Antibody variants against a monooxygenase reductase component

The target was the reductase component of 3-hydroxy-9,10-secoandrosta-1,3,5(10)-triene-9,17-dione monooxygenase from Actinomycetes, and the binder was an antibody Fv.

Target sequence: MGNTIALADDAARRYLVRNSVSTTETERFVDPHHLRTVLAQWATGVVVVTTTRPDREPHGMTASSFTGVALTPPLVSVCLLSSGTTCREIRRNGVFAVNVLGHDHEQIGRRFAESDRAADRFALGDWDAATTGAPVLTDAVAWLDCLVTACHTAGDHTIVLGSVQDAATPRPAAPLIYHDRTFHEGTAR

Starting binder: VH: EVQLVQSGAEVKKPGSSVKVSCKASGGTFSEYTISWVRQAPGQGLEWMGAIFLPYDRPNYAQKFQGRVTITADESTSTAYMELSSLRSEDTAVYYCARQLRRFFALGYWGQGTLVTVSS VL: NFMLTQPHSVSESPGKTVTISCTRSSGGKLSKNVQWYQQRPGSAPTTVIYEANKRPSGVPDRFSGSIDSSSNSASLTISGLKTEDEADYYCQSREKMSVVAIFGGGTKLTVL

The predicted pose of the binder on its target:
């Protein structure tokens, strides 16, 4: 009744190919799920990255990819999904703001992270236009108002580089922290 | 210290155009909004439009859409407002104003330019 | 757009305190992005208050500003009135995120 011989050598060979680093011509990468788990151990602040022009619909998204780059000239960066609406609007508008969330802004952080959520995102929180026109959260722990100076495609993301035109620390507050895929309150010891 | 110096007074006939200049000094020109505001004799302040200098992008009040053109020349740190198809009710003092810093707050005002449209 | 309503005129004696109101019409909340301009006869406006309660350098601390959310209004208060304070005063605000400046009708302050 058919060939029932288990291909033990074939199974071992398939296992070795699947689990080996280099048994084919294909370049190997870390598993994306594993990478995400490892990256989750890097504690970050939480920002909302926003863009608009003075008379246009605002856009924004929650991110943890914000980095200071230089003081002279004053440069910052964020990494955003290239196909995302906020990334496309930043490229169109040429401006963006970075809004550093406090511990009491968790609801804003969650709202701007929701994938299908344009309608009333900006109804939550007090927003106004910074010098570039980009929306800034007027009670943020900090905000930075930026002109786009460069965009660099990297895999499925875009590294957006910006020159800081204005910045403020509107109030002292403990920061909102993102670690282990969970929001936390940053607390001084 | 930021200063805005406007071009001199003008007398115009109905149907003609006027172009007022606003030269900025004592600050960074290209980072801020320049607004144009007029004041008819004995009247209040009326916003006409602005240019968003980082993008060289004008916005106009609906009342003036189609008659006003706002431009800037970064190399001379000068903004311009041109008003066409002038009428006697366009007689006013025309001010430029630069954004103070953020939130589009007007902070620095030019001295004003009187434009008289006589019929 | 919304309207900002100011009293047409106010008067008060030297050394006293005056308050000039600026009320936003219904349909939206007056933001903290409120400016006050002083205009003396024959002169350009000058900014005396920005962002509701901040003073530019060189403006005396007897000028102050506030917002009252319950009445949807802003106020300019001038204490220790001096004769040189006699001027027209304009409030200005905007919708959040808008470059469009909305001016109040102006208030003539007379110092008697």
């Amino acid at each position: 009744m058919g060939n029932t011989i288990a291909l033990a050598d074939d199974a071992a060979r398939r296992y070795l190919v699947r689990n080996s680093v280099s048994t084919t011509e294909t370049e190997r990468f870390v598993d994306p799920h594993h990478l995400r788990t490892v990256l989750a151990q890097w504690a970050t602040g939480v920002v909302v990255v926003t863009t608009t022009r003075p008379d246009r619909e605002p856009h924004g998204m929650t991110a943890s990819s914000f980095t200071g780059v230089a003081l002279t000239p004053p440069l910052v960066s964020v990494c955003l999904l290239s196909s995302g609406t906020t990334c496309r609007e930043i490229r169109r508008n040429g401006v963006f703001a970075v809004n550093v969330l406090g511990h009491d802004h968790e609801q804003i952080g969650r709202r701007f992270a929701e994938s299908d959520r344009a309608a009333d995102r900006f109804a939550l929180g007090d927003w106004d236009a910074a010098t570039t026109g980009a929306p800034v959260l007027t009670d943020a722990v900090a905000w930075l108002d930026c002109l786009v100076t460069a965009c660099h495609t990297a895999g499925d993301h875009t590294i957006v580089l910006g020159s800081v035109q204005d910045a403020a620390t509107p109030r002292p507050a403990a920061p909102l922290i993102y670690h282990d895929r969970t929001f936390h309150e940053g607390t001084a010891r | 210290e930021v200063q805005l110096v406007q071009s001199g007074a003008e007398v115009k006939k109905p149907g003609s155009s006027v172009k007022v200049s606003c030269k900025a000094s004592g600050g960074t020109f290209s980072e801020y909004t320049i607004s144009w505001v007029r004041q008819a004799p004995g009247q209040g302040l009326e916003w006409m439009g602005a240019i968003f200098l980082p993008y060289d992008r004008p916005n106009y009040a609906q009342k003036f859409q189609g008659r006003v053109t706002i431009t800037a020349d970064e190399s001379t740190s000068t903004a311009y407002m041109e008003l066409s198809s002038l009428r006697s009710e366009d007689t006013a003092v025309y001010y430029c104003a630069r954004q103070l810093r953020r939130f589009f707050a007007l902070g620095y005002w030019g001295q004003g330019t009187l434009v008289t449209v006589s019929s | 757009n919304f309207m900002l309503t100011q009293p047409h005129s106010v008067s008060e004696s030297p050394g006293k305190t005056v308050t000039i109101s600026c009320t936003r019409s219904s349909g939206g909340k007056l933001s903290k992005n409120v400016q006050w301009y002083q205009q003396r006869p024959g002169s350009a406006p000058t900014t005396v208050i920005y962002e509701a309660n901040k003073r530019p350098s060189g403006v005396p601390d007897r000028f102050s500003g506030s917002i009252d959310s319950s009445s949807n209004s802003a106020s300019l208060t001038i204490s220790g009135l001096k004769t040189e304070d006699e001027a027209d005063y304009y409030c200005q605000s905007r919708e959040k995120m808008s470059v469009v400046a909305i001016f109040g009708g102006g208030t003539k302050l007379t110092v008697l």

The prefixes H: and L: mark the binder's heavy and light chains, and target residues carry no prefix. Numbering runs sequentially along each chain, without an antibody scheme.

The site combined the loop around P54, the segment around N93 and the stretch from D126 to T132, together with L147 and D166. It offered acidic side chains, nonpolar patches and backbone groups open to hydrogen bonding. Every structure and outcome here was computed, and none was measured. Each round mutated the best design so far, called the template, and was judged against it.

Round 1. The mutations were Y to D at position H:55, R to Y at H:101 and F to Y at H:103. Predicted affinity was severely compromised. In the template, H:Y55 lay against R53, N93 and G94, H:R101 formed a salt bridge with D166, and H:F103 covered D128, A129 and V136. The variant could not be placed reliably on the target, so its contacts offered no explanation. The template was kept.

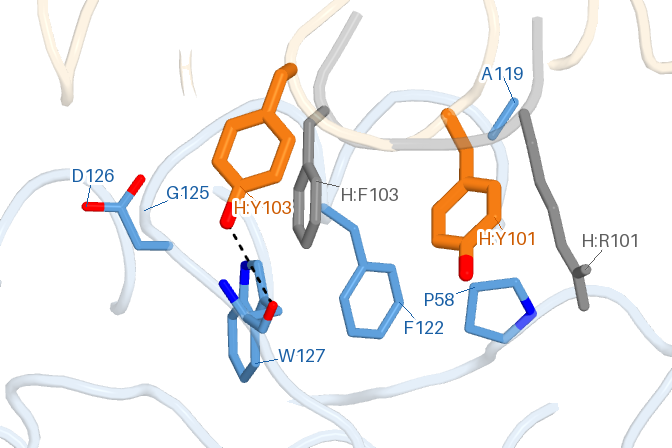
F to Y at H:103 and R to Y at H:101, with the old binder laid onto the new pose, old side chains gray, new ones orange and target residues including F122, D126 and W127 blue. These views use one predicted model apiece and draw its polar contacts as dashes; the discussion ignores those that don't recur across predictions.

Round 2. Carrying E to Y at position H:31, F to Y at H:103 and K to I at L:96, the binder was predicted to be greatly impaired. H:E31 had only grazed T131 and Q165, whereas L:K96 had paired with D126, a salt bridge that isoleucine cannot make. No dependable pose emerged, and although tyrosine at H:103 had now appeared in two rejected variants, neither isolated its effect.

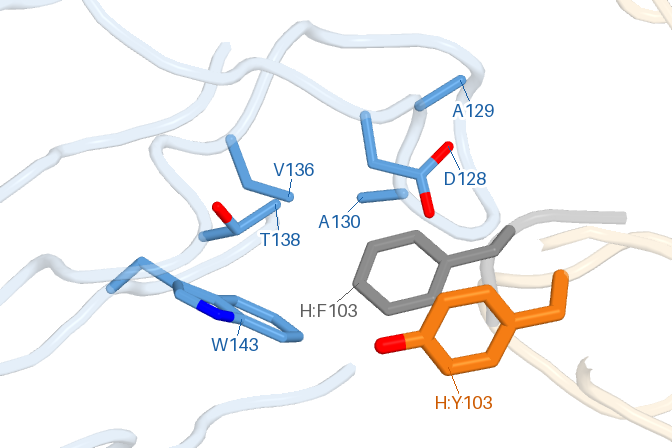
F to Y at H:103, shown with D128, A129, V136 and W143.

Round 3. The variant with Y to L at position H:55, F to G at H:103 and K to R at L:96 showed improved predicted binding. H:L55 rested on L147, giving up tyrosine's contacts, while H:R57 took over hydrogen bonding to the N93 backbone. L:R96 preserved the salt bridge with D126. H:G103 made no lasting contact and H:R101 lost its bridge to D166, but H:F104 reached A130 and H:N59 reached P54. Removing two bulky rings may have let the loops settle differently. All three mutations entered the template.

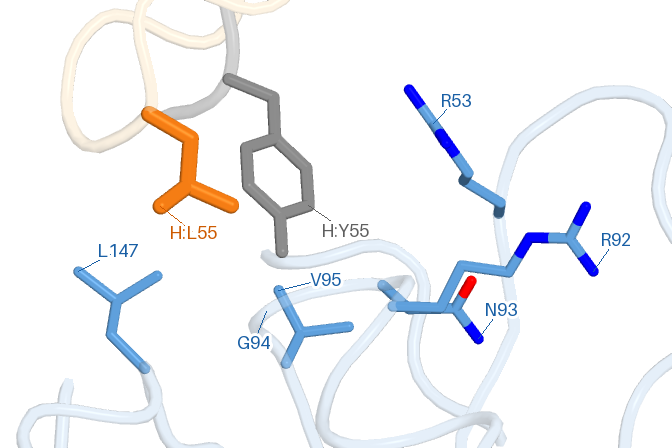
Y to L at H:55, shown with R53, N93, G94 and L147.

Round 4. The variant with V to T at position L:99 probably bound better, according to the prediction. Valine had packed against P54, whereas threonine, similar in size but bearing a hydroxyl, only brushed G133. H:R101 also lost a hydrogen bond to the Q165 backbone. These contacts did not explain the gain, but it belonged to this mutation alone, which was carried forward.

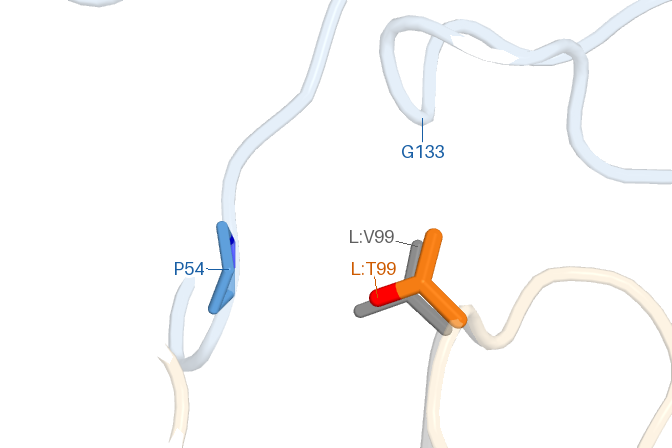
V to T at L:99, shown with P54 and G133.

Round 5. The model suggested that L to V at position H:55, R to Q at H:102 and R to H at L:94 left affinity higher than before. H:V55 sat against G94 instead of L147. H:Q102 still touched D166, but exchanged arginine's salt bridge for a hydrogen bond to the Q165 backbone. L:H94 gave up a bridge to D128 and made only glancing contact. Meanwhile, H:R57 gained packing against R53 and P54 and a hydrogen bond to the R92 backbone. Closer fit may have outweighed the lost charge pairs, and the three mutations joined the template together.

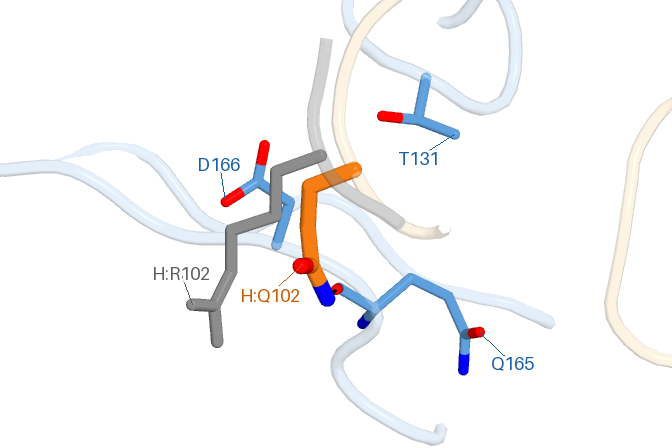
R to Q at H:102, shown with T131, Q165 and D166.

Round 6. The variant with N to Q at position L:33 was expected to bind about as strongly as the template. Asparagine at this CDR-L1 position had made no stable contact, and the longer glutamine just reached D128, while H:R57 lost its bond to R92. The position seemed peripheral, and asparagine stayed.

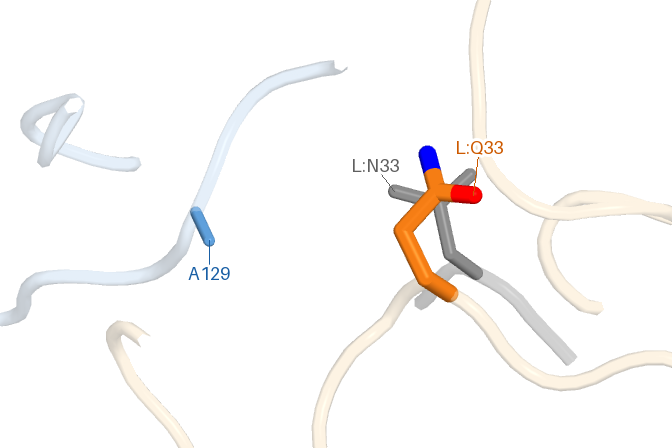
N to Q at L:33, shown with A129.

Round 7. For G to T at position H:103, S to D at L:31 and R to L at L:96, computed affinity was heavily compromised. In the template, L:R96 formed salt bridges with D126 and D128 and hydrogen bonds to the backbone of W127 and A129. Leucine merely skimmed W127. L:D31 replaced serine's hydrogen bond to D128 with a nearby like charge, and H:T103 lost glycine's backbone bond to T131. Removing a positive charge and adding a negative one probably suited this acidic patch poorly. The variant was discarded.

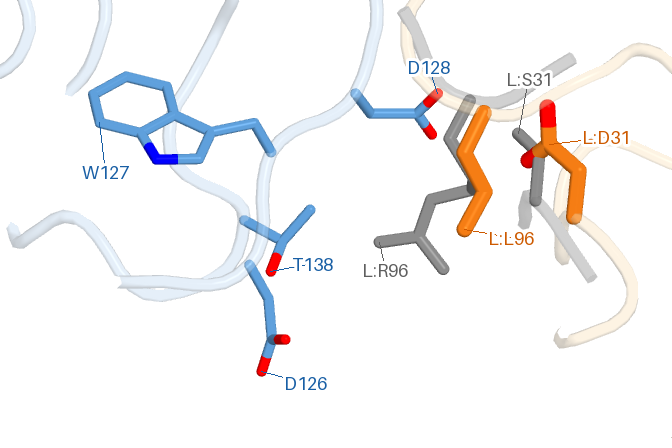
R to L at L:96 and S to D at L:31, shown with D126, W127 and D128.

Round 8. Carrying V to L at position H:55, the binder was essentially unchanged in modelled binding. Leucine returned to L147 in place of G94. H:R57 lost its packing on R53 and its bond to R92, while the L:K32 backbone gained a bond to D128. Either aliphatic residue served, which suggested that valine alone had not driven the gain in round 5. The template kept valine.

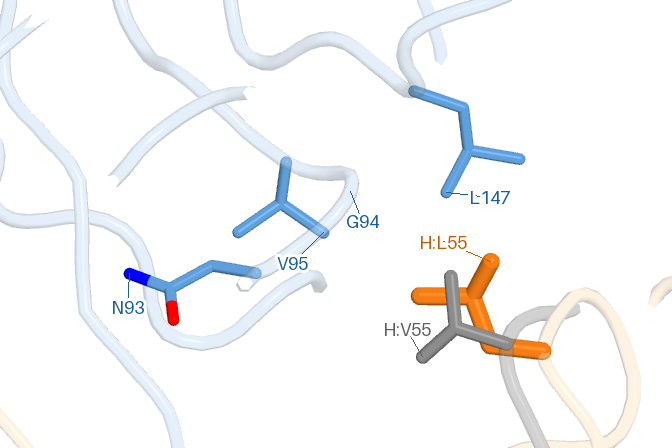
V to L at H:55, shown with G94, V95 and L147.

Round 9. The variant with F to L at position H:104 showed about the same predicted binding. Phenylalanine in CDR-H3 had covered A129 and A130, whereas leucine held only A129. H:R101 gained a hydrogen bond to Q165, and L:R96 lost its hold on D128. An aromatic ring appeared dispensable here, although the template retained it.

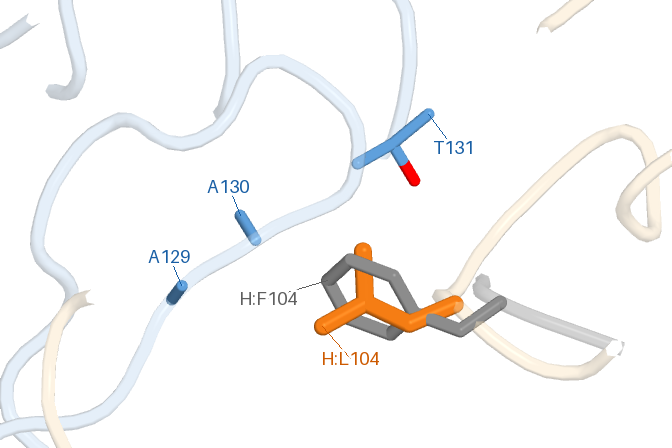
F to L at H:104, shown with A129, A130 and T131.

Round 10. The variant with F to N at position H:104 probably bound worse, as modelled. Asparagine scarcely met A129, A130 and T131, and the contacts of H:V55 with G94, H:R57 with R92 and H:Q102 with Q165 disappeared. Read beside round 9, this suggested that the alanine methyl groups needed a nonpolar partner, which a small amide could not supply. The mutation was dropped.

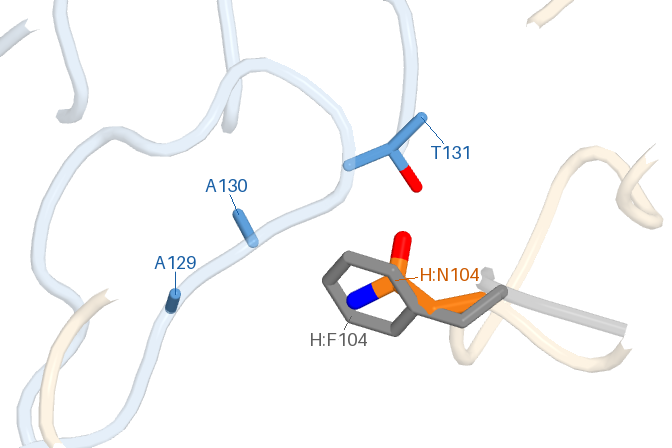
F to N at H:104, shown with A129, A130 and T131.

Round 11. The model suggested that R to F at position H:57, R to A at L:96 and S to N at L:98 left affinity lower than before. H:F57 still lay against R53 and P54 and removed a like charge near R53, but its ring could not donate hydrogen bonds to the R92 and N93 backbone. L:A96 lost the bridges to D126 and D128, while L:98 remained at the fringe of A129. Losing the arginines' polar contacts was the likely cost, and the template stood.

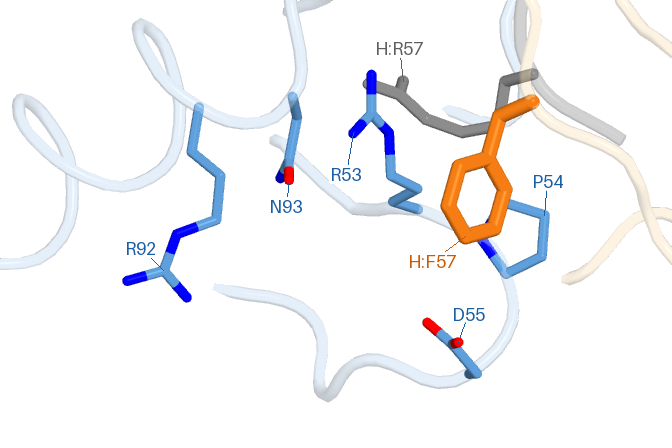
R to F at H:57, shown with R53, P54, R92 and N93.

Round 12. The variant with E to N at position H:31, R to K at L:96 and M to F at L:97 was expected to bind far less strongly. Neither residue at H:31 engaged the target steadily. L:K96 kept the backbone bond to A129 but, despite its charge, bridged neither aspartate. L:F97 retained methionine's contacts with F122, W127 and P135 and added P58, while H:R57 lost its bonds to R92 and N93. Since lysine had reached D126 in the starting design, the rigid neighbouring ring may have shifted the fit. None of the mutations was kept.

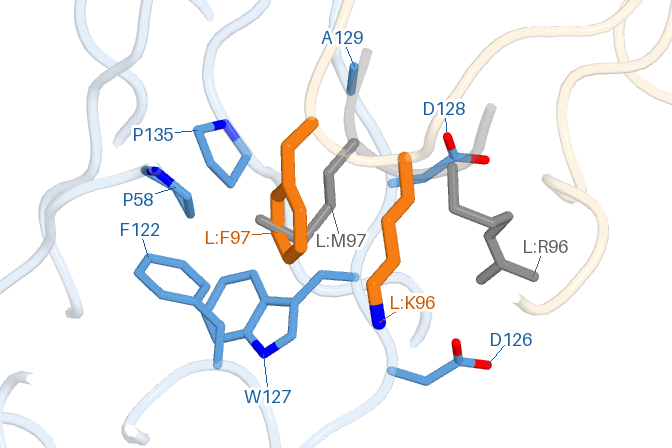
M to F at L:97 and R to K at L:96, shown with F122, D126, W127, D128 and P135.

Round 13. For F to D at position H:52, V to Q at H:55 and N to Y at L:33, predicted affinity was sharply compromised. H:F52 had packed against T132 and L147, and H:V55 against G94. Polar replacements plausibly undermined this nonpolar face of CDR-H2, but the pose was too uncertain to show it or to reveal tyrosine's role. The template was unchanged.

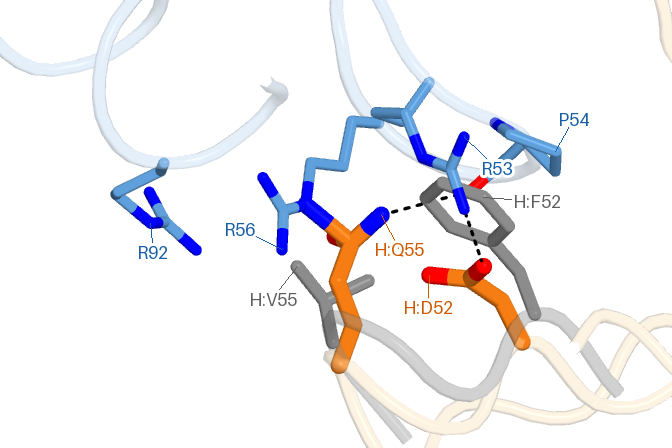
V to Q at H:55 and F to D at H:52, with the old binder laid onto the new pose, shown with R53, P54, R56 and R92.

Round 14. Carrying F to L at position H:52, G to R at H:103 and V to Y at L:100, the binder was greatly impaired in computed binding. H:L52 left L147 and only grazed V95 and T132. H:R103 lost the backbone bond to T131 without forming a salt bridge to D166, and L:100 stayed out of steady contact. H:R57 also lost much of its grip. Weaker packing at H:52 and added bulk at H:103 may both have contributed, and the variant was set aside.

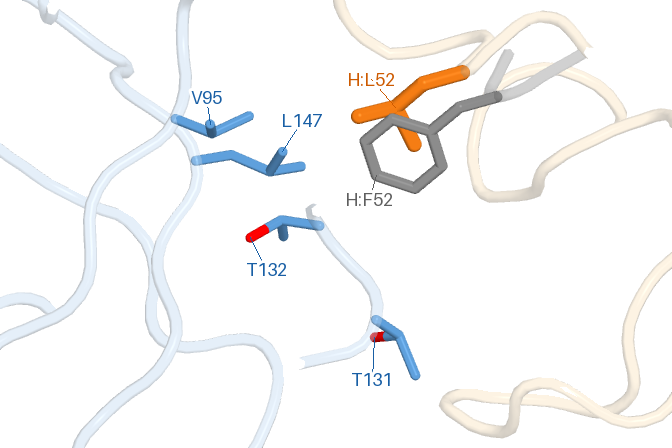
F to L at H:52, shown with V95, T132 and L147.

Round 15. The variant with F to M at position H:52, P to I at H:58 and G to P at H:103 showed greatly reduced predicted binding. H:P58 had only brushed P54, but removing one proline and introducing another could have reshaped both loops, just as the ring against T132 and L147 was lost. Without a trustworthy pose, this remained conjecture. The template was retained.

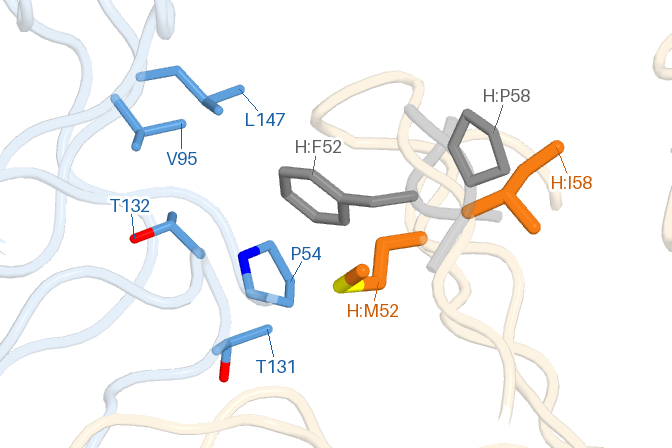
F to M at H:52 and P to I at H:58, shown with P54, T132 and L147.

The best design was the template from round 5, predicted to bind far better than the start and modelled with a confident interface. It differed from the start in carrying H:V55, H:Q102, H:G103, L:H94, L:R96 and L:T99.

Final binder: VH: EVQLVQSGAEVKKPGSSVKVSCKASGGTFSEYTISWVRQAPGQGLEWMGAIFLPVDRPNYAQKFQGRVTITADESTSTAYMELSSLRSEDTAVYYCARQLRQGFALGYWGQGTLVTVSS VL: NFMLTQPHSVSESPGKTVTISCTRSSGGKLSKNVQWYQQRPGSAPTTVIYEANKRPSGVPDRFSGSIDSSSNSASLTISGLKTEDEADYYCQSHERMSTVAIFGGGTKLTVL

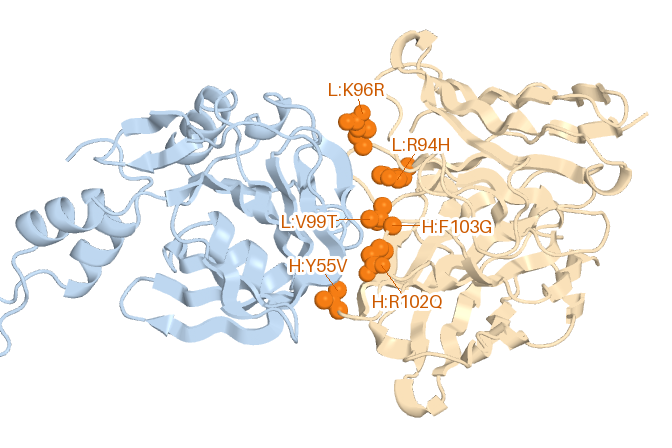
The final complex, with the target pale blue, the binder pale orange and side chains that differ from the start as orange spheres.

In CDR-H2, the predictions favored phenylalanine at H:52 against T132 and L147, valine or leucine at H:55, and arginine at H:57 to bond with the backbone around N93. In CDR-H3, they favored glutamine at H:102 beside Q165, glycine at H:103 beside T131, and a sizeable nonpolar residue at H:104 over A129. In the light chain, they favored arginine at L:96 and serine at L:31 facing the target's aspartates, flexible methionine at L:97 against F122, W127 and P135, and threonine over valine at L:99. Of these preferences, only those at H:55, H:104 and L:99 were tested singly. The predictions argued against an acidic residue near D128, a small polar residue at H:104, and combinations that removed the H:52 ring, enlarged H:103 or replaced the arginines at H:57 and L:96.